# Nanobody substitutions against a bacterial MnmC-like methyltransferase domain-containing protein

Target sequence: MKRELVKTADGSTTIYLPEWNEHYHSSHGALQEAQHVFIKHGLNPKSGDYLTIFEMGFGTGLNALLTYFASEKRNQYIHYIGLEAFPPSAEEIEGMNYTSFTRDEEAVEVFKKMHQVEWNVAREISEHFVLEKVGKQIQELEMGKETIDLCYYDAFGPRVQPELWTPEIFQKIYDWLSPGGVLVTYCAKGQVKRDLKSVGFEVTSLPGPPGKREMTKAVKKLF

Starting nanobody, numbered sequentially along the chain: QVQLVESGGGLVQAGGSLRLSCAASGSTSSIALMGWYRQAPGKQRELVAAIFKFGKTEYGDFVKGRFTISRGNAKNTVYLQMNSLSVEDTAVYYCAASRHLVGTVNADYWGQGTQVTVSS

All structures here are computer models, and all effects on binding are predicted from them rather than measured.

## CDR3 position 101 and the neighbouring loops

The first candidate makes Ser30Leu, Ala32Tyr and Leu101Phe in the starting nanobody, which serves as the template. Ser30 and Ala32 only graze target Ala122, with Ser30 also near target Arg123. Leu101 lies against target His79, Ile81, Ala122, Val130 and Glu132, and its backbone hydrogen-bonds to that glutamate.

Predicted affinity for this trio: a steep decline from the template. The model finds no reliable binding position, so contacts cannot explain the loss.

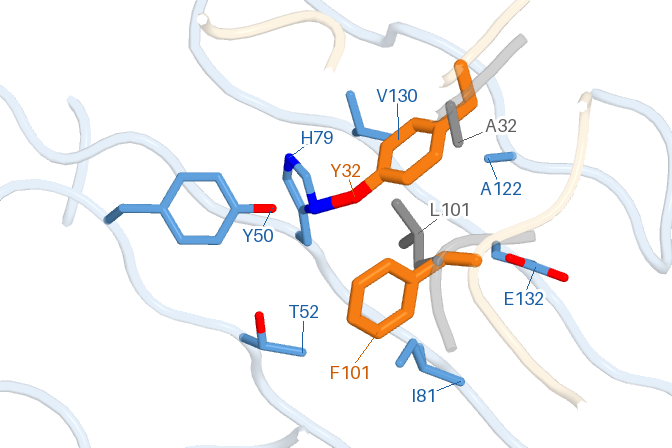
Leu101Phe and Ala32Tyr are shown with target His79, Ile81, Ala122 and Glu132, with old side chains gray, new ones orange and target residues blue. Each close-up shows one of several predicted models, with close polar atoms joined by dashes; the text counts only contacts that most of the models share.

The next candidate combines Lys53Asn, Phe54Tyr and Leu101Glu. In CDR2, Lys53 forms a salt bridge with target Glu124, while Phe54 rests among target Tyr50, Tyr77, His79 and the stretch from Glu127 to Val130. Leu101 covers the target strands around Ile81.

Status of these substitutions: computed affinity is greatly diminished versus the template. No dependable complex emerges. Plausibly, it is costly both to remove a salt bridge and to put a carboxylate on a partly nonpolar patch beside target Glu132.

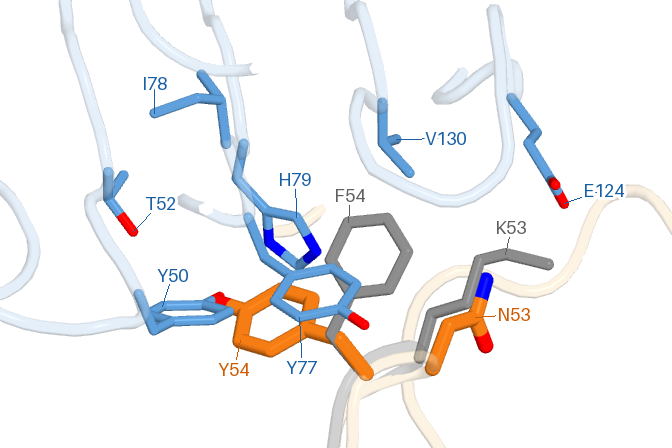
Phe54Tyr and Lys53Asn are overlaid on the template's pose, with target Tyr50, Tyr77 and Glu124.

Leu33Ile and Lys53Ser now accompany Leu101Phe. Leu33 has no lasting target contact, Lys53 pairs with target Glu124, and Leu101 sits on target His79 and Ile81.

Together they make predicted binding much weaker. The nanobody's placement is uncertain, and the loss cannot be assigned to any one substitution.

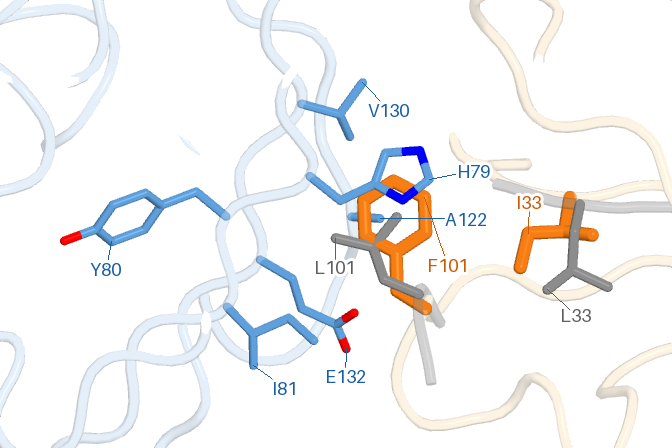
Leu101Phe and Leu33Ile appear with target His79, Ile81, Val130 and Glu132.

Another candidate joins Leu101Phe to Lys56Arg and Arg99Asn. Besides the leucine's strand contacts, this involves Lys56, which leans on target Tyr50, and Arg99, which touches target Val121 and shares a backbone-to-backbone hydrogen bond with target Ala122.

The call for this set is that modelled binding is down, again without a trustworthy pose. Leu101Phe recurs in these losses, but always in company, so they do not establish that the ring is at fault.

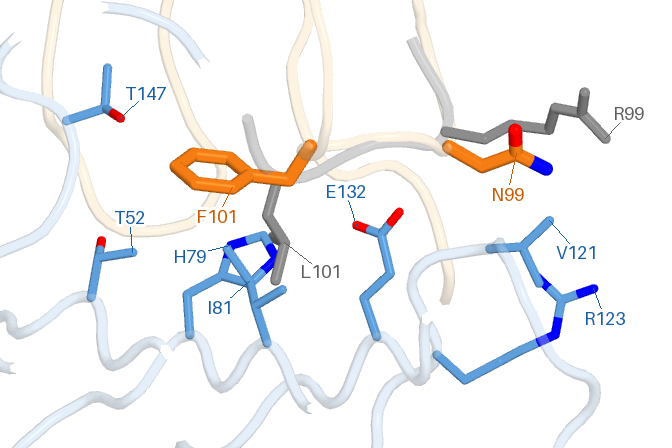
Leu101Phe and Arg99Asn are drawn with target His79, Ile81, Val121 and Glu132.

## CDR2 and CDR3 around target Glu132 and Thr147

Glu58Phe, His100Thr and Thr104Ile come next. Neither Glu58 nor Thr104 touches the target consistently, whereas His100 lies against target Glu132 and hydrogen-bonds to it.

Binding after these substitutions is predicted to be far better than the template's, and this candidate becomes the template. Phe58 and Ile104 both settle against target Thr147, while Thr100 stays on target Glu132 without the hydrogen bond. Elsewhere, Lys56 gains a salt bridge to target Asp149. Added nonpolar contact probably helps, as may removing a negative charge near an acidic target loop, though no substitution is isolated.

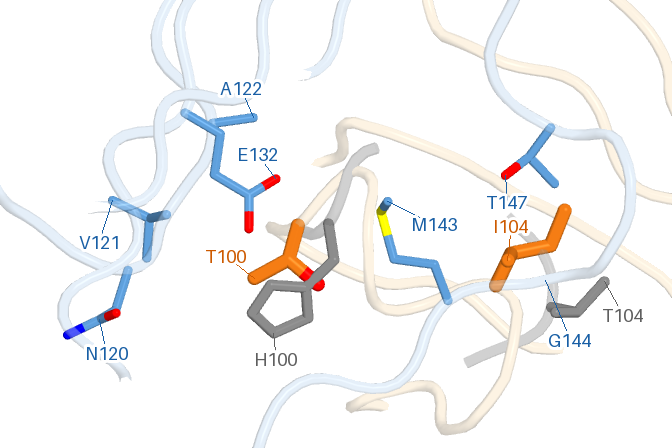
His100Thr and Thr104Ile are shown with target Val121, Glu132, Met143 and Thr147.

The new template receives Phe54Tyr, Arg99Ser and Leu101Asp. Phe54 occupies the site by target Tyr50 and Tyr77, Arg99 meets target Val121 and Ala122, and Leu101 contacts target His79, Ile81 and Glu132.

Expected affinity for the combination: a large drop from the template. The complex cannot be modelled with confidence. Like glutamate earlier, aspartate at binder position 101 may be repelled by target Glu132 and costly to strip of water.

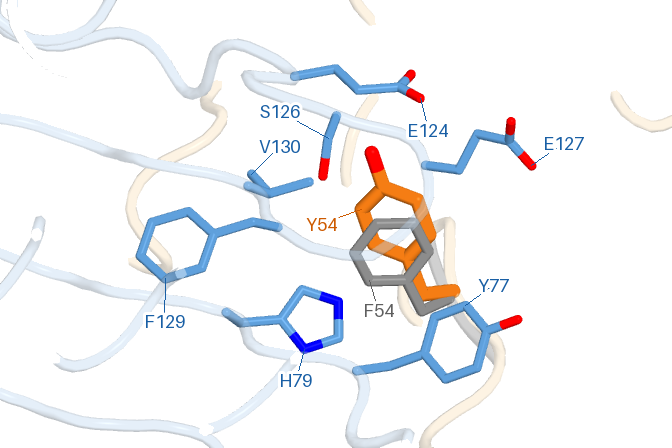
Phe54Tyr is superimposed on the template's pose, with target Tyr77, His79, Glu124 and Val130.

## The sites at target Tyr77 and Ile81

The following candidate carries Ala32Ile, Phe54Tyr and Val105His. Ala32 skims target Ala122, and Val105 rests on target Glu142 and Met143. Phe54 supplements its broad packing with a backbone hydrogen bond to target His79.

Status of this candidate: predicted affinity is sharply reduced. Ile32 reaches target Ala122, but Tyr54 holds only target Tyr50 and a new hydrogen bond to target Glu124. His105 merely brushes target Gly144, and Ile104 leaves target Thr147. Lost packing in both CDR2 and CDR3 likely outweighs the gains.

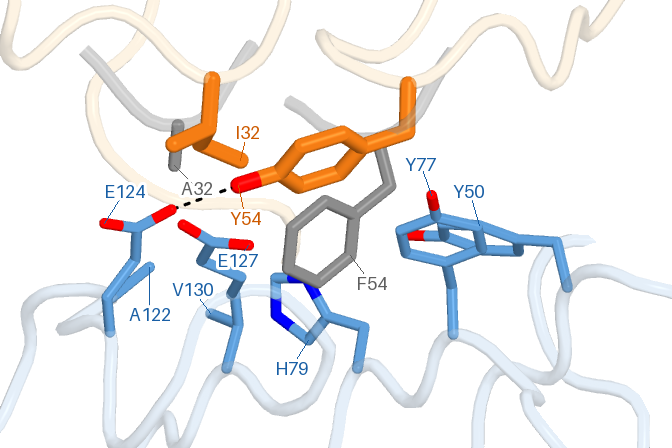
Phe54Tyr and Ala32Ile appear with target Tyr50, Tyr77, Ala122 and Glu124.

Next are Ala32Val, Phe58Arg and Leu101Ile. Ala32 is just within reach of target Ala122, Phe58 covers target Thr147, and Leu101 spans target His79, Ile81 and Glu132.

These make computed binding about the same, and the template stays. Val32 contacts target Ala122. Arg58 lies along target Glu146 and hydrogen-bonds to the backbone of target Lys145, while Ile104 loses target Thr147. Ile101 keeps target His79, Ile81 and the backbone hydrogen bond, suggesting that a similar hydrophobic side chain can serve here.

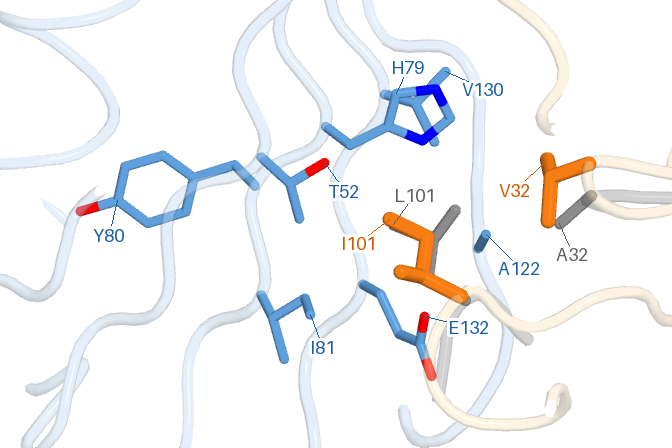
Leu101Ile and Ala32Val are drawn with target His79, Ile81, Ala122 and Glu132.

Ser30Glu, Phe54His and Val105Ile follow. Ser30 lightly touches target Arg123, Phe54 fills the site between target Tyr50 and Val130, and Val105 meets target Glu142 and Met143.

Here the call is that predicted binding is down. Glu30 makes no stable contact, while Ile105 keeps valine's partners and adds target Gly144. His54 hydrogen-bonds to target Tyr77 but contacts only that residue and target Tyr50. Its withdrawal from the target segment around Glu127 is a plausible cost.

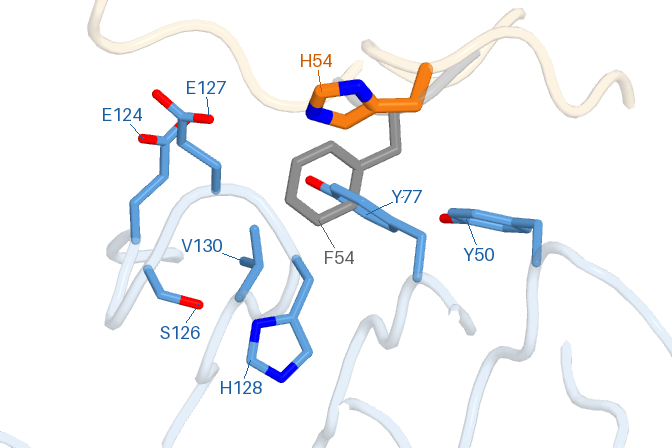
Phe54His is shown with target Tyr50, Tyr77, Glu127 and Val130.

Another candidate combines Phe52Thr, Leu101Phe and Val102Thr. Phe52 touches target His79, as does Leu101. Val102 sits among target Ile81, Glu132, Leu141 and Met143.

Modelled binding afterwards is roughly on par with that of the template, which is kept. Thr52 loses steady contact, but Phe101 spreads across target Thr52, His79, Ile81 and Thr147, the last of which Ile104 vacates. Thr102 hydrogen-bonds to target Glu132 and retains target Leu141 and Met143. A ring can therefore fit at position 101 in this setting, where gains and losses may cancel.

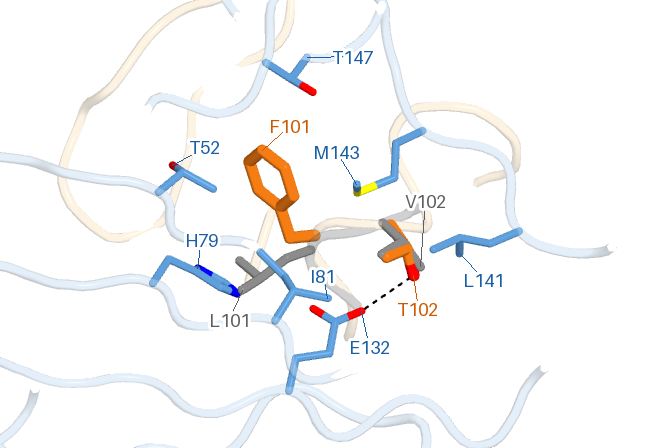
Leu101Phe and Val102Thr appear with target His79, Ile81, Glu132, Met143 and Thr147.

## CDR2 near target Asp149 and CDR3 along the strands

The next substitutions are Phe54Arg, Lys56Gly and Leu101Ile. Phe54 nestles by target Tyr50 and Tyr77, Lys56 pairs with target Asp149, and Leu101 lies over target His79 and Ile81.

Predicted affinity for this set: far below the template. Arg54 contacts target Tyr77 and Glu127 and forms a salt bridge with target Glu124, while Ile101 preserves leucine's contacts. Gly56 scarcely reaches target Tyr50, and binder Asp61 comes close to the like-charged target Glu146. Glycine is a reasonable suspect, since it removes a salt bridge and can loosen a loop, but it is not tested alone.

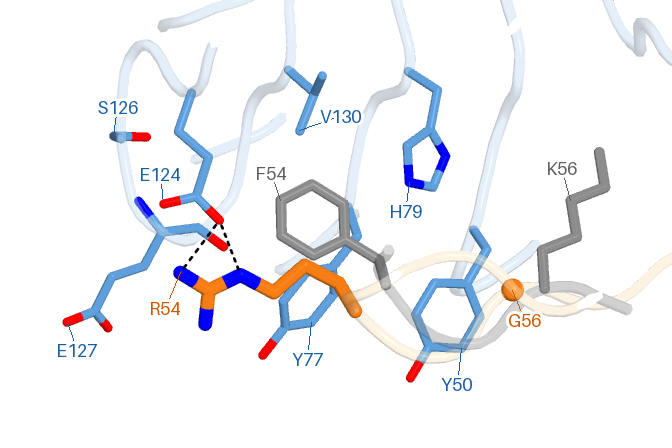
Phe54Arg and Lys56Gly are drawn with target Tyr50, Tyr77, Glu124 and Glu127.

Phe52Leu now comes with Lys56Arg and Arg99Asn. Phe52 rests on target His79, Lys56 bridges to target Asp149, and Arg99 engages target Val121 and the backbone of target Ala122.

Status of the trio: computed affinity is improved, and all three substitutions enter the template. Leu52 still meets target His79. Arg56 keeps the salt bridge and adds packing against target Tyr50. Asn99 loses target Val121 but retains the backbone hydrogen bond, and Leu101 gains target Thr52. A better CDR2 fit may contribute. Lys56Arg and Arg99Asn also occur in an earlier declining candidate, so the template and accompanying changes appear to matter.

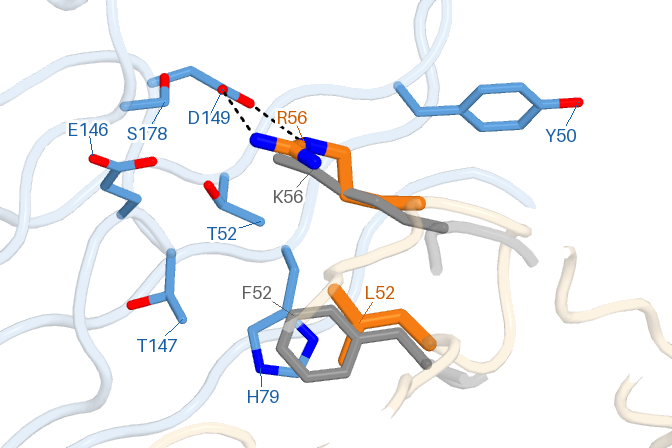
Lys56Arg and Phe52Leu are shown with target Tyr50, His79 and Asp149.

This template takes Ser30Leu, Thr100Arg and Leu101Gln. Ser30 grazes target Arg123, Thr100 touches target Val121 and Glu132, and Leu101 covers target Thr52, His79 and Ile81.

The changes make expected binding much weaker. Leu30 remains peripheral, and Arg100 lies against target Asn120 and Glu132. Gln101 keeps most of leucine's contacts and adds a hydrogen bond to the backbone of target Thr147. However, Leu52 loses target His79 and Ile104 loses target Thr147. The extra bond may not repay the lost packing and the burial of a polar amide.

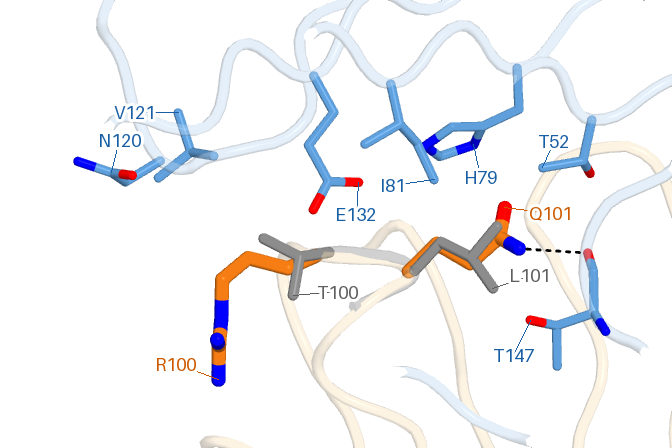
Leu101Gln and Thr100Arg appear with target His79, Ile81, Asn120, Glu132 and Thr147.

Phe54Arg, Arg56Lys and Asn99Tyr form the next candidate. Phe54 contacts target Tyr50, Tyr77, Ile78 and Glu127 through Val130. Arg56 engages target Tyr50 and Asp149, and Asn99 makes only its backbone bond to target Ala122.

The call for these substitutions is that predicted binding is up, and they are carried forward. Arg54 lies along target Tyr50, Tyr77 and Glu127, hydrogen-bonds to that glutamate's backbone, and takes over from binder Lys53 in pairing with target Glu124. Lys56 keeps its salt bridge, touches target Tyr50 and Thr52, and bonds to the tyrosine's backbone. Tyr99 regains target Val121, and Ser30 now hydrogen-bonds to target Arg123.

Arginine may suit position 54 because its long chain packs while its charged tip meets an acidic rim. Its similar contacts in the Lys56Gly candidate add to the suspicion of that glycine, though the credit here remains shared.

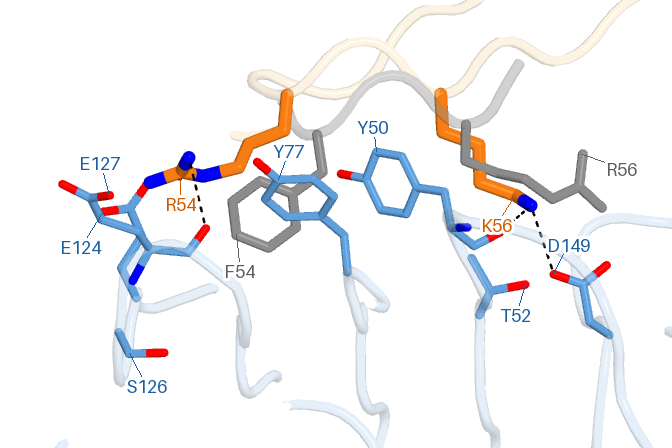
Phe54Arg and Arg56Lys are drawn with target Tyr50, Tyr77, Glu124, Glu127 and Asp149.

Ser30Ile, Phe58Ser and Leu101Gly are then applied. Ser30 bonds to target Arg123, Phe58 rests on target Thr147, and Leu101 sits over target Thr52, His79 and Ile81.

Binding after these changes is modelled as far worse than the template's. No convincing pose remains, but the likely cause is the removal of two hydrophobic side chains together with a hydrogen-bonding hydroxyl.

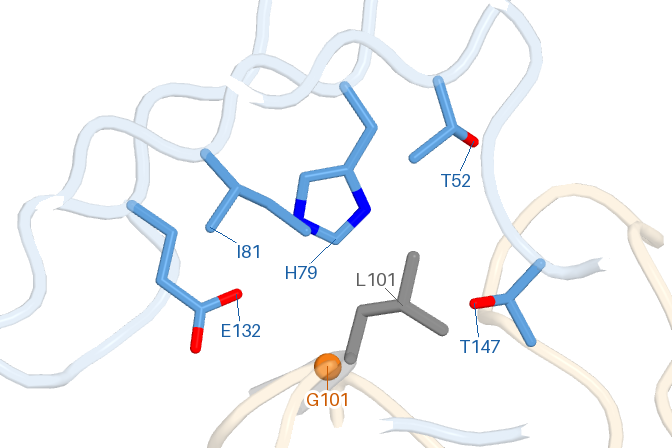
Leu101Gly is shown with target Thr52, His79, Ile81 and Glu132.

## The whole interface

The best design of the series carries Phe52Leu, Phe54Arg, Glu58Phe, Arg99Tyr, His100Thr and Thr104Ile, with lysine back at position 56. Its predicted binding is far better than that of the starting nanobody.

Its sequence: QVQLVESGGGLVQAGGSLRLSCAASGSTSSIALMGWYRQAPGKQRELVAAILKRGKTFYGDFVKGRFTISRGNAKNTVYLQMNSLSVEDTAVYYCAASYTLVGIVNADYWGQGTQVTVSS

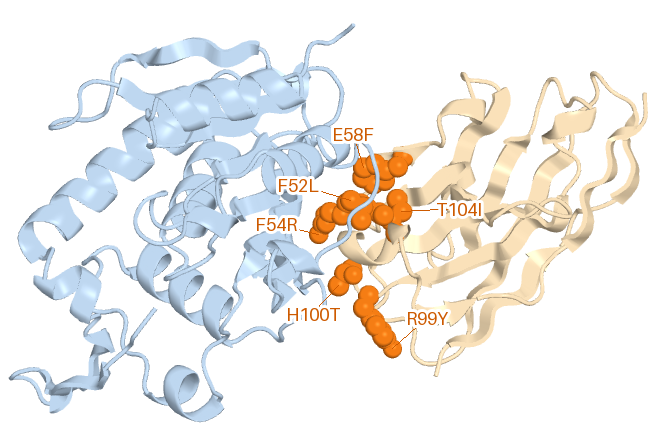
The whole final complex is shown with the target pale blue, the binder pale orange and the side chains that differ from the start as orange spheres.

Because every candidate changes several residues, the preferences at single positions are inferences. In CDR3, the predictions favor a hydrophobic residue at 101 over target His79 and Ile81: leucine, with isoleucine or phenylalanine tolerated in some combinations. Backbone hydrogen bonds hold this loop to target Ala122 and Glu132. Tyr99 and Thr100 cover target Val121, while the small nonpolar Val102 and Val105 meet target Met143.

In CDR2, they favor lysine or arginine at 56 opposite target Asp149, and leucine at 52 against target His79. Position 54 does best with a side chain that reaches from target Tyr50 and Tyr77 to target Glu127, as phenylalanine and arginine do. Phe58 on target Thr147, introduced with Thr100 and Ile104, belongs to the largest predicted gain, although Arg58 is tolerated in one combination.

The predictions disfavor combinations with an acidic residue, glutamine or glycine at binder position 101, tyrosine or histidine at 54, or glycine at 56. They also caution against giving up broad packing for a single new hydrogen bond.